Substitutions in a minibinder against a Deinococcus nucleoside deaminase

The target, a Deinococcus nucleoside deaminase: MTWADLSPGWQAAWAQSWEAYQTGNIPVGAAIVDPAGAVLAVGRNRTREARQVQGVISGHDLAHAEVNALLALPELPHEVTQTLTLLTTVEPCPQCAGTLVMGPVRRLSYAAADPWAGSADLLRDHPYMSLKMEAVSRGPEEVSRAAATL

The starting binder, 91 residues long: MPRPSEEELRRRLSEEGVIDSPILRLTLLAYLGQGMTREEAFDEIRRDLREAGFSPEEVEVAVRDLDEKAPNVLEDLERAFGVPFRELFRR

Structure prediction before any mutation:
Amino acid sequence: MTWADLSPGWQAAWAQSWEAYQTGNIPVGAAIVDPAGAVLAVGRNRTREARQVQGVISGHDLAHAEVNALLALPELPHEVTQTLTLLTTVEPCPQCAGTLVMGPVRRLSYAAADPWAGSADLLRDHPYMSLKMEAVSRGPEEVSRAAATL
Amino acid sequence: MPRPSEEELRRRLSEEGVIDSPILRLTLLAYLGQGMTREEAFDEIRRDLREAGFSPEEVEVAVRDLDEKAPNVLEDLERAFGVPFRELFRR
């Protein structure tokens, strides 16, 4: 699989990861897409840049790609938001899993597994959190295998 | 109490997932991207791991494992992402 084979959503997520790298942040990126594959919001890790809490969060250990993508999502009807998917380049940590559950997006896809801090198991198995999620998956498979070898 | 062997420490770190996580390699890349030398970046990672609650012995094993896995971090990133990042941004 090459760059051209990626969906617009995964391209947006990886472009955010690259922008994080270019700015000296941890190269993790995320995007929120609808069922047609249109990109509605993006976010990147901003933990290592100047402090900001307006519009995005940055310069803070909490400034994860997934959180910033969710903060960038405009207010939309529940009927729309329940169809959306958060795409992220690395398995979300406990914070990002909790943020996703408390927000409006009900679907997650992540590329690289994170056996240290990854918490996709909470979204599948935790009694409260699992009730909020409609889908938790890995993807795309070629990108996921490449990211795991990193 | 006897000090655990390096093999035992690697087993614990692997069971906890820290040495198999992409996060340390991505964090190393972030520090190098900020202009740190490799030595400076590893010192920051040691600090990060101590703040995460790892013992000094665990930290040194994790850093050694990271150093062994990531001799060419940018090349490893391009391999892991499956995209030619260096070509996209070299020009």

The binder's second helix and neighboring loops meet the target's Trp116, Asp114, Arg48 and the loop from Gly24 to Pro27. Its fifth and sixth helices lie against the target's Trp3, Trp14 and Trp18. All structures here are predicted, and every verdict on binding is computed from them rather than measured. Each round alters the parent sequence, the best binder so far.

The first round puts valine in place of Ala30 and tryptophan in place of Tyr31, and the predicted complex is far less stable. In the parent's second helix, Ala30 rests against the target's Asn25 and Ile26, while Tyr31 hydrogen-bonds to its Arg48. The variant has no reliable placement, perhaps because the larger side chains crowd these loops.

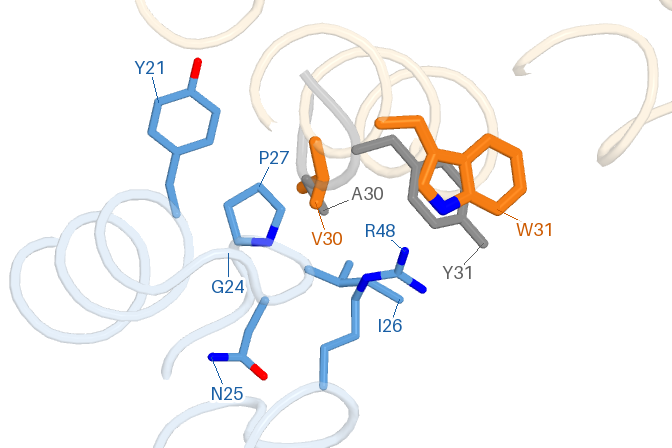
Val30 and Trp31 near the target's Asn25, Ile26 and Arg48, with old side chains gray, new ones orange and target residues blue. The close-ups each come from a single predicted structure, whose polar contacts are dashed; the text goes by what most predictions agree on, which may be fewer bonds.

With arginine in place of Glu16 and methionine in place of Ile23, the complex is expected to form more readily. Position 16 only grazes the target either way. Position 23, in the second helix, trades the target's Trp116 for light contact with its Ile26, Val28, Val90 and Asp114. Flexible methionine may suit that mostly nonpolar patch, though neither substitution is tested alone. Both enter the parent sequence.

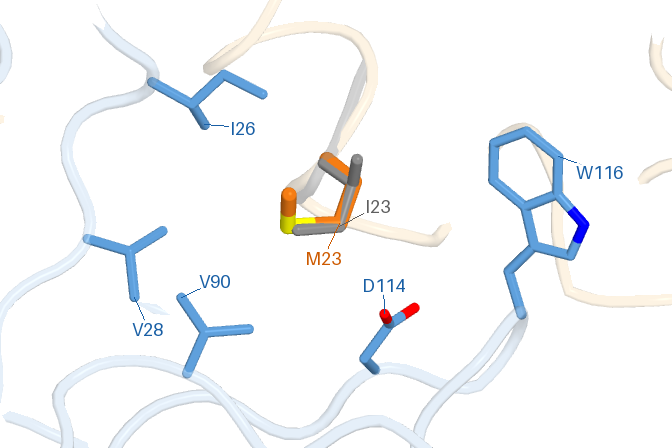
Met23 with the target's Ile26, Val28, Val90 and Trp116.

Isoleucine in place of Arg25, with leucine in place of Phe81, makes the modelled binder far less sticky. Arg25 hydrogen-bonds to the backbone of the target's Leu150, which isoleucine's side chain cannot do, and Phe81 in the fifth helix leans on the target's Trp14. The variant cannot be placed with confidence.

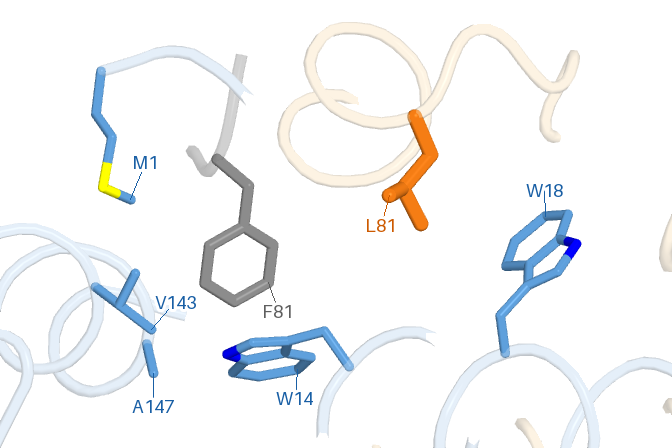
Leu81, laid onto the parent's pose, near the target's Trp14 and Trp18.

Given valine in place of Phe81 and aspartate in place of Gly82, the binder is predicted to bind less readily. Valine still reaches the target's Trp14 but offers less surface, and loop position 82 merely brushes Thr2 of the target instead of Met1. Lost bulk or lost glycine flexibility could be responsible.

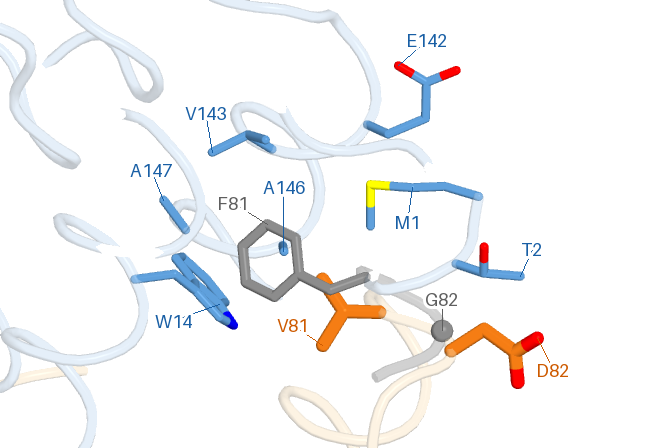
Val81 and Asp82 near the target's Met1, Thr2 and Trp14.

Compared with the parent sequence, a binder carrying leucine in place of both Arg25 and Asp76 shows a large loss of predicted affinity. No dependable arrangement emerges. Asp76 hardly reaches the target's Leu150, so removing Arg25's hydrogen bond to that residue is the likelier cause.

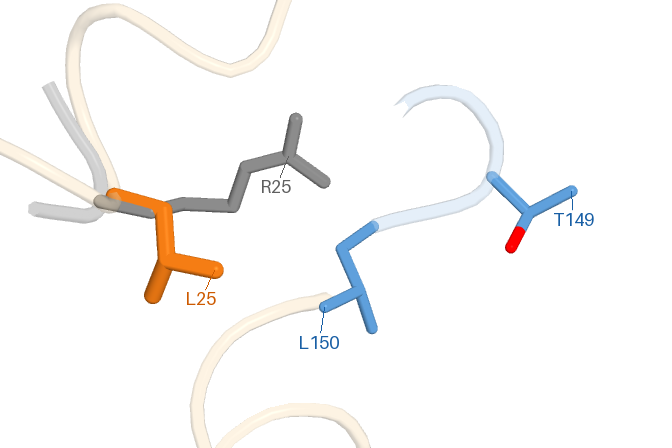
Leu25, laid onto the parent's pose, beside the target's Thr149 and Leu150.

With glutamate in place of Tyr31, tyrosine in place of Phe81 and phenylalanine in place of Val83, the computed interface is about as good as the parent's. Glu31 turns the hydrogen bond with the target's Arg48 into a salt bridge. Tyr81 adds the target's Ala146 to Trp14, and Phe83 adds its Thr2 to Trp3. These contacts bring no clear gain, and the parent stays.

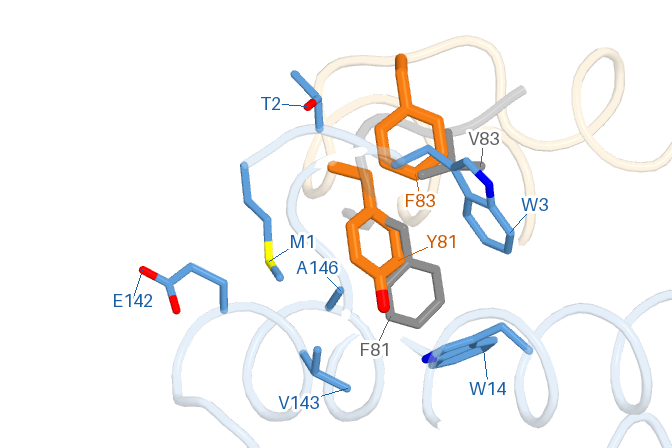
Tyr81 and Phe83 near the target's Thr2, Trp3, Trp14 and Ala146.

Following asparagine in place of Pro22 and phenylalanine in place of Leu24, the modelled complex is much less stable. Early in the second helix, these parent residues touch the target's Asp114 and Trp116 respectively. The variant's position is uncertain; this spot may need proline's rigidity or lack room for phenylalanine.

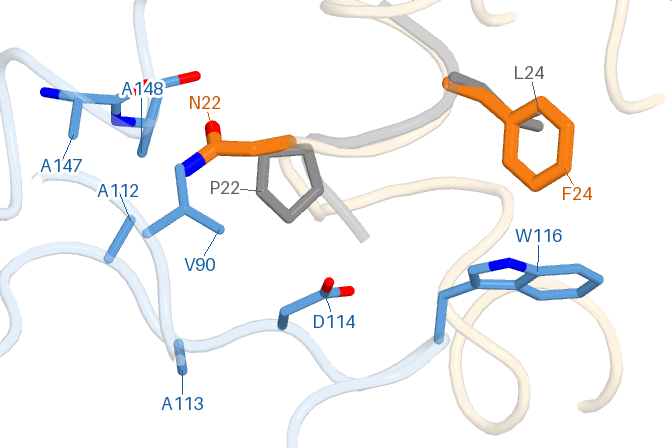
Asn22 and Phe24 near the target's Asp114 and Trp116.

If the binder takes alanine in place of Leu29 and tryptophan in place of Phe85, its complex is predicted to form far less readily. Leu29 covers the target's Tyr21 and Pro27, and Phe85 in the sixth helix sits among its Trp3, Trp14 and Trp18. Shrinking one and enlarging the other plausibly spoils both fits, and no convincing binding mode remains.

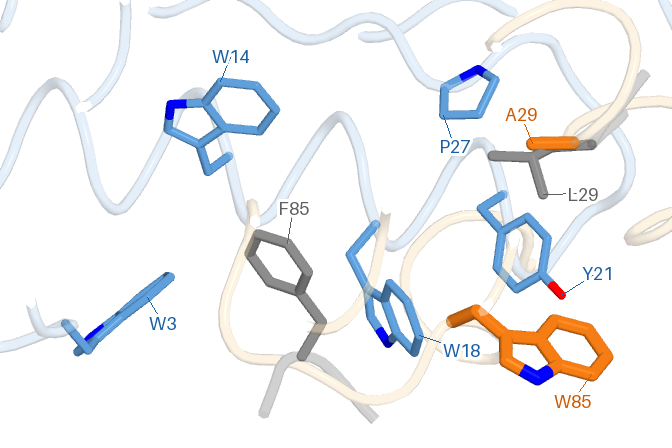
Ala29 and Trp85, laid onto the parent's pose, near the target's Trp14, Trp18, Tyr21 and Pro27.

Leucine in place of Ser21, tyrosine in place of Leu29 and glycine in place of Gln34 render the binder far less sticky in the prediction. The variant cannot be located reliably. It gives up the side chains that hydrogen-bond to the target's Asp114 (Ser21) and Gly24 backbone (Gln34), and tyrosine may fit Leu29's space poorly.

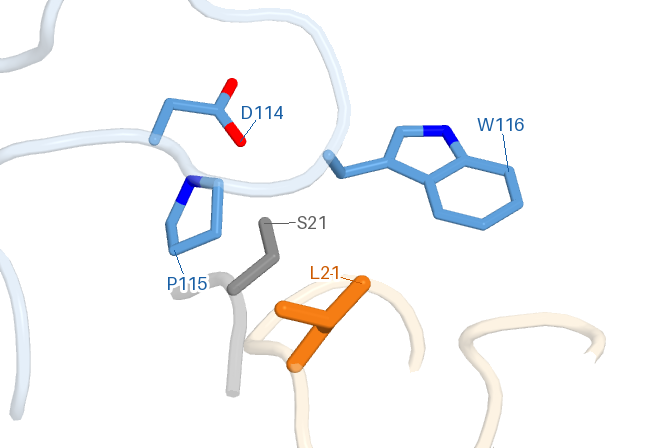
Leu21 beside the target's Asp114, Pro115 and Trp116.

Carrying methionine in place of Arg25 and tyrosine in place of Phe89, the binder is expected to bind much less readily. Phe89 lies against the target's Ala15 and Trp18 in the parent, while the variant has no trustworthy placement. Every nonpolar replacement of Arg25 has gone this way, suggesting its hydrogen bond matters in this pose, although each comes with another substitution.

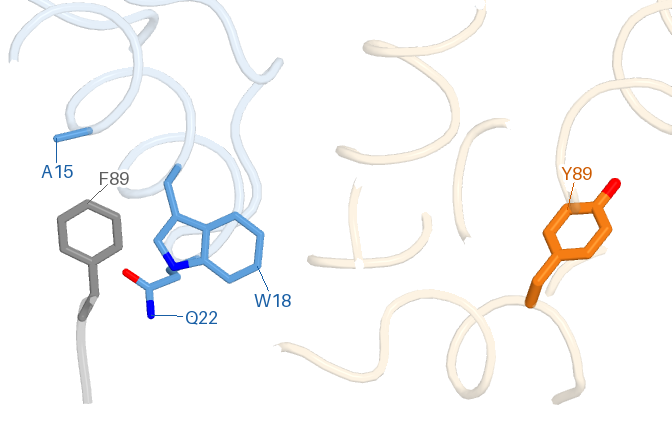
Tyr89, laid onto the parent's pose, near the target's Ala15, Trp18 and Gln22.

Leucine in place of Phe42, tyrosine in place of Phe81 and phenylalanine in place of Val83 bring a gain in predicted affinity. The binder shifts: Tyr81 moves from the target's Trp14 to Ala112, and Phe83 leaves its Trp3 for Trp14 and Ala112. Met23 settles against the target's Val28 and Val90, while Arg25 stops resting on its Leu150. The same aromatic pair gave no gain alongside Glu31, so Leu42, in the third helix and without steady target contact, may help indirectly. All three are carried forward.

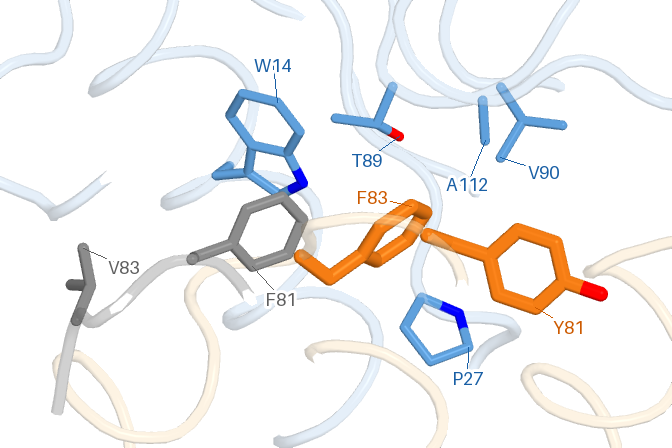
Tyr81 and Phe83 near the target's Trp14 and Ala112, with the old binder laid onto the new pose.

With isoleucine in place of Met23, glutamate in place of Pro71 and phenylalanine in place of Tyr81, the modelled interface is far worse than the parent's. The binder moves again. Ile23 only skims the target's Val28 and Asp114, Phe81 turns to its Trp14, Thr89 and Val90, and Phe83 loses its Ala112. Methionine's longer reach may matter, but so could loop residue 71, despite having no lasting target contact.

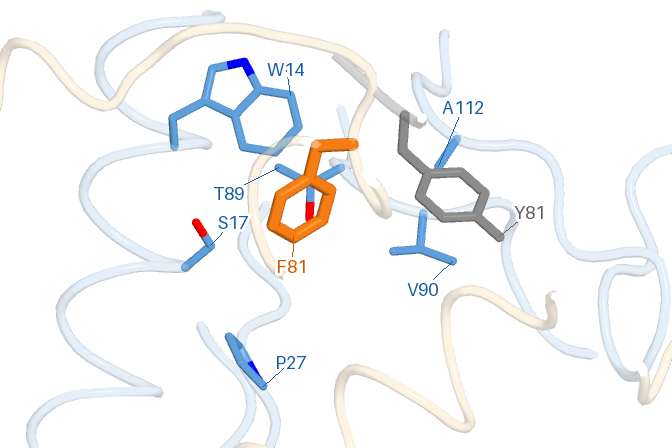
Phe81 near the target's Trp14, Thr89 and Val90.

After leucine in place of Arg16, serine in place of Gly17 and proline in place of Phe85, the predicted complex is far less stable. Positions 16 and 17 are marginal to the target's Pro115 and Trp116, whereas Phe85 presses on its Trp14. Proline removes that aromatic surface and may distort the sixth helix, which could explain why no firm placement is found.

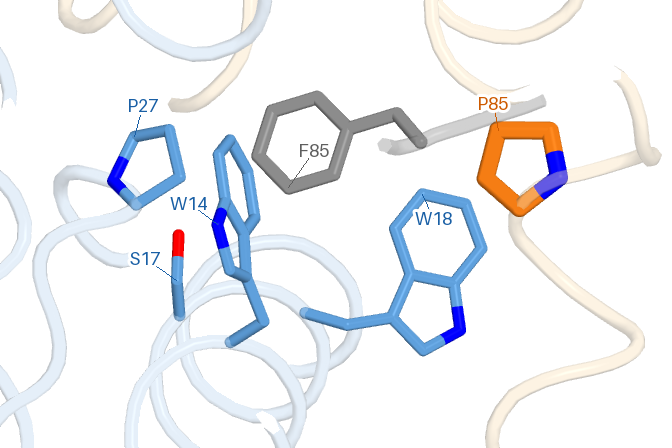
Pro85 near the target's Trp14, Ser17 and Trp18.

With phenylalanine in place of Pro22, leucine in place of Phe83 and proline in place of Leu88, the complex is expected to form much less readily. The parent residues meet, respectively, the target's Asp114, its Trp14 and Ala112, and its Trp3, Trp14 and Trp18. The variant's binding mode is unresolved; proline within the sixth helix is one plausible cause.

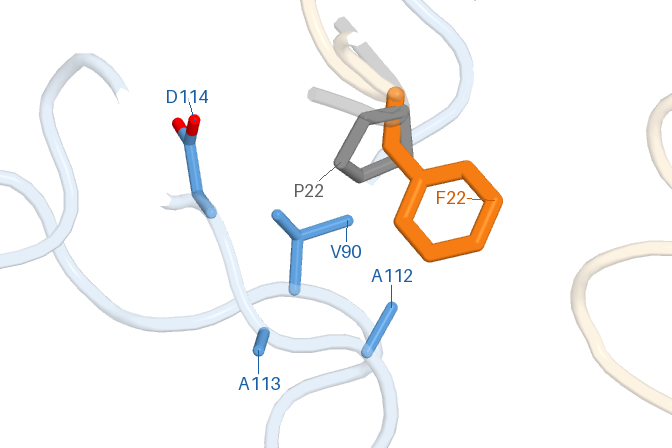
Phe22 near the target's Val90, Ala112 and Asp114.

Leucine in place of Val18, glutamate in place of Asp20 and arginine in place of Phe89 leave the modelled binder far less sticky. Leu18 still touches the target's Trp116 and Arg89 its Trp18, but position 20 loses its faint contact with the target's Pro115. The binder shifts, and Ser21 loses its hydrogen bond to the target's Asp114, possibly because the neighboring loop substitutions displace it.

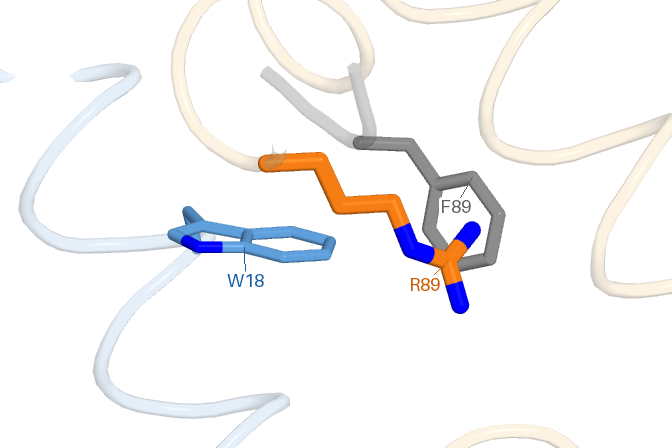
Arg89 beside the target's Trp18.

Given isoleucine in place of Val18 and glycine in place of Ser21, the binder is predicted to bind far less readily. Ile18 keeps the target's Trp116, but glycine has no hydroxyl for its Asp114. The pose changes, pulling Met23 off the target's Val28 and Val90. The serine hydrogen bond again looks like an anchor.

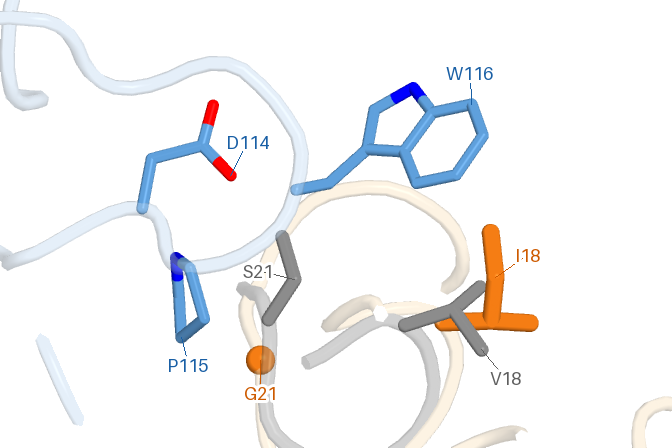
Ile18 and Gly21 near the target's Asp114, Pro115 and Trp116.

A binder carrying glutamate in place of Tyr31, aspartate in place of Ala80 and arginine in place of Phe89 gains predicted affinity over the parent. Glu31 forms a salt bridge with the target's Arg48. Arg89 keeps contact with its Trp18, where a positive charge can suit the aromatic ring, and Asp80 makes no steady contact. The binder's Leu74, Leu88 and Arg91 gain the target's Trp18, Ala15 and Trp3 respectively. Glu31 and Arg89 each appeared earlier without a gain, so credit belongs to the combination, which becomes the parent sequence.

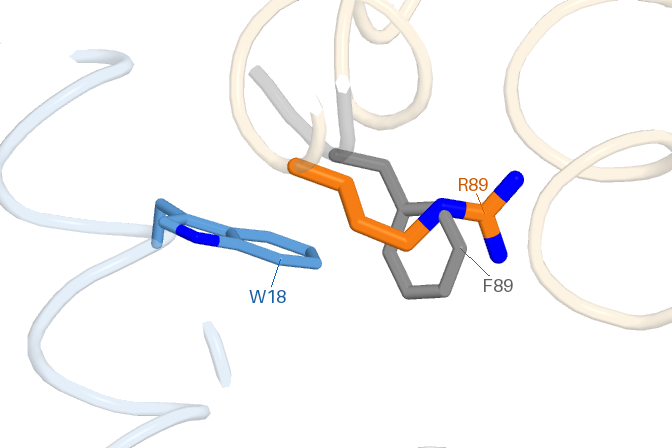
Arg89 with the target's Trp18.

With lysine in place of Ala30, isoleucine in place of Pro84 and histidine in place of Arg89, the computed interface is far worse than the parent's. Ala30 sits against the target's Ile26, Pro84 against its Trp3 and Trp14, and Arg89 against its Trp18. The variant cannot be positioned reliably. Like valine, lysine may be too large for position 30, though neither is isolated.

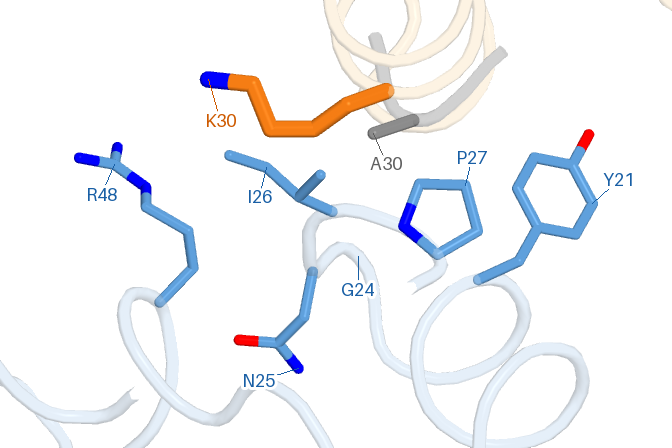
Lys30 near the target's Asn25, Ile26 and Pro27.

The best design carries Arg16, Met23, Glu31, Leu42, Asp80, Tyr81, Phe83 and Arg89. Its interface is confidently modelled, and its predicted binding is far better than the starting binder's.

Its sequence: MPRPSEEELRRRLSERGVIDSPMLRLTLLAELGQGMTREEALDEIRRDLREAGFSPEEVEVAVRDLDEKAPNVLEDLERDYGFPFRELRRR

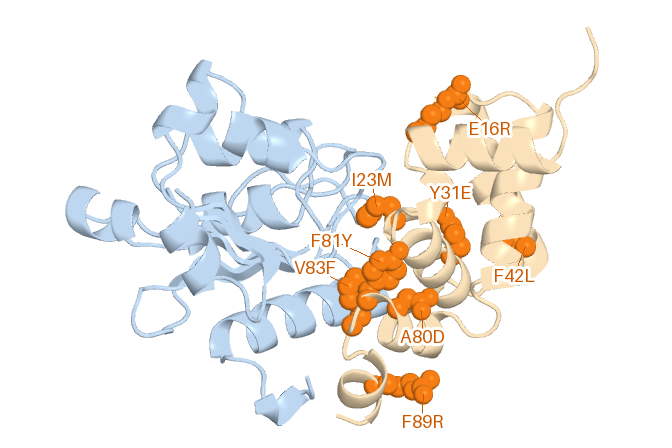
The whole final complex, target pale blue and binder pale orange, with side chains that differ from the start as orange spheres.

The predictions favor broad nonpolar cover of this target's tryptophans. The binder's Val18, Leu24, Leu49 and Phe54 surround Trp116, while its Phe83, Pro84, Phe85 and Leu88 cover the patch formed by Trp3, Trp14 and Trp18, with Arg89 also against Trp18. Along the second helix they favor flexible methionine at 23 for the target's Val28 and Val90, leucine at 29 for its Tyr21 and Pro27, and a small residue at 30 beside its Ile26. The favored polar partners are serine at 21 for the target's Asp114, glutamine at 34 for its Gly24 backbone and, in combination with other changes, glutamate at 31 for its Arg48.

The predictions argue against replacing Ser21 or Pro22, enlarging Ala30, resizing Leu29 and putting proline at 85 or 88. Nonpolar residues at 25 fare badly in the starting pose, although Arg25 is not among the final contacts. Since substitutions always come in groups, each of these preferences is an inference.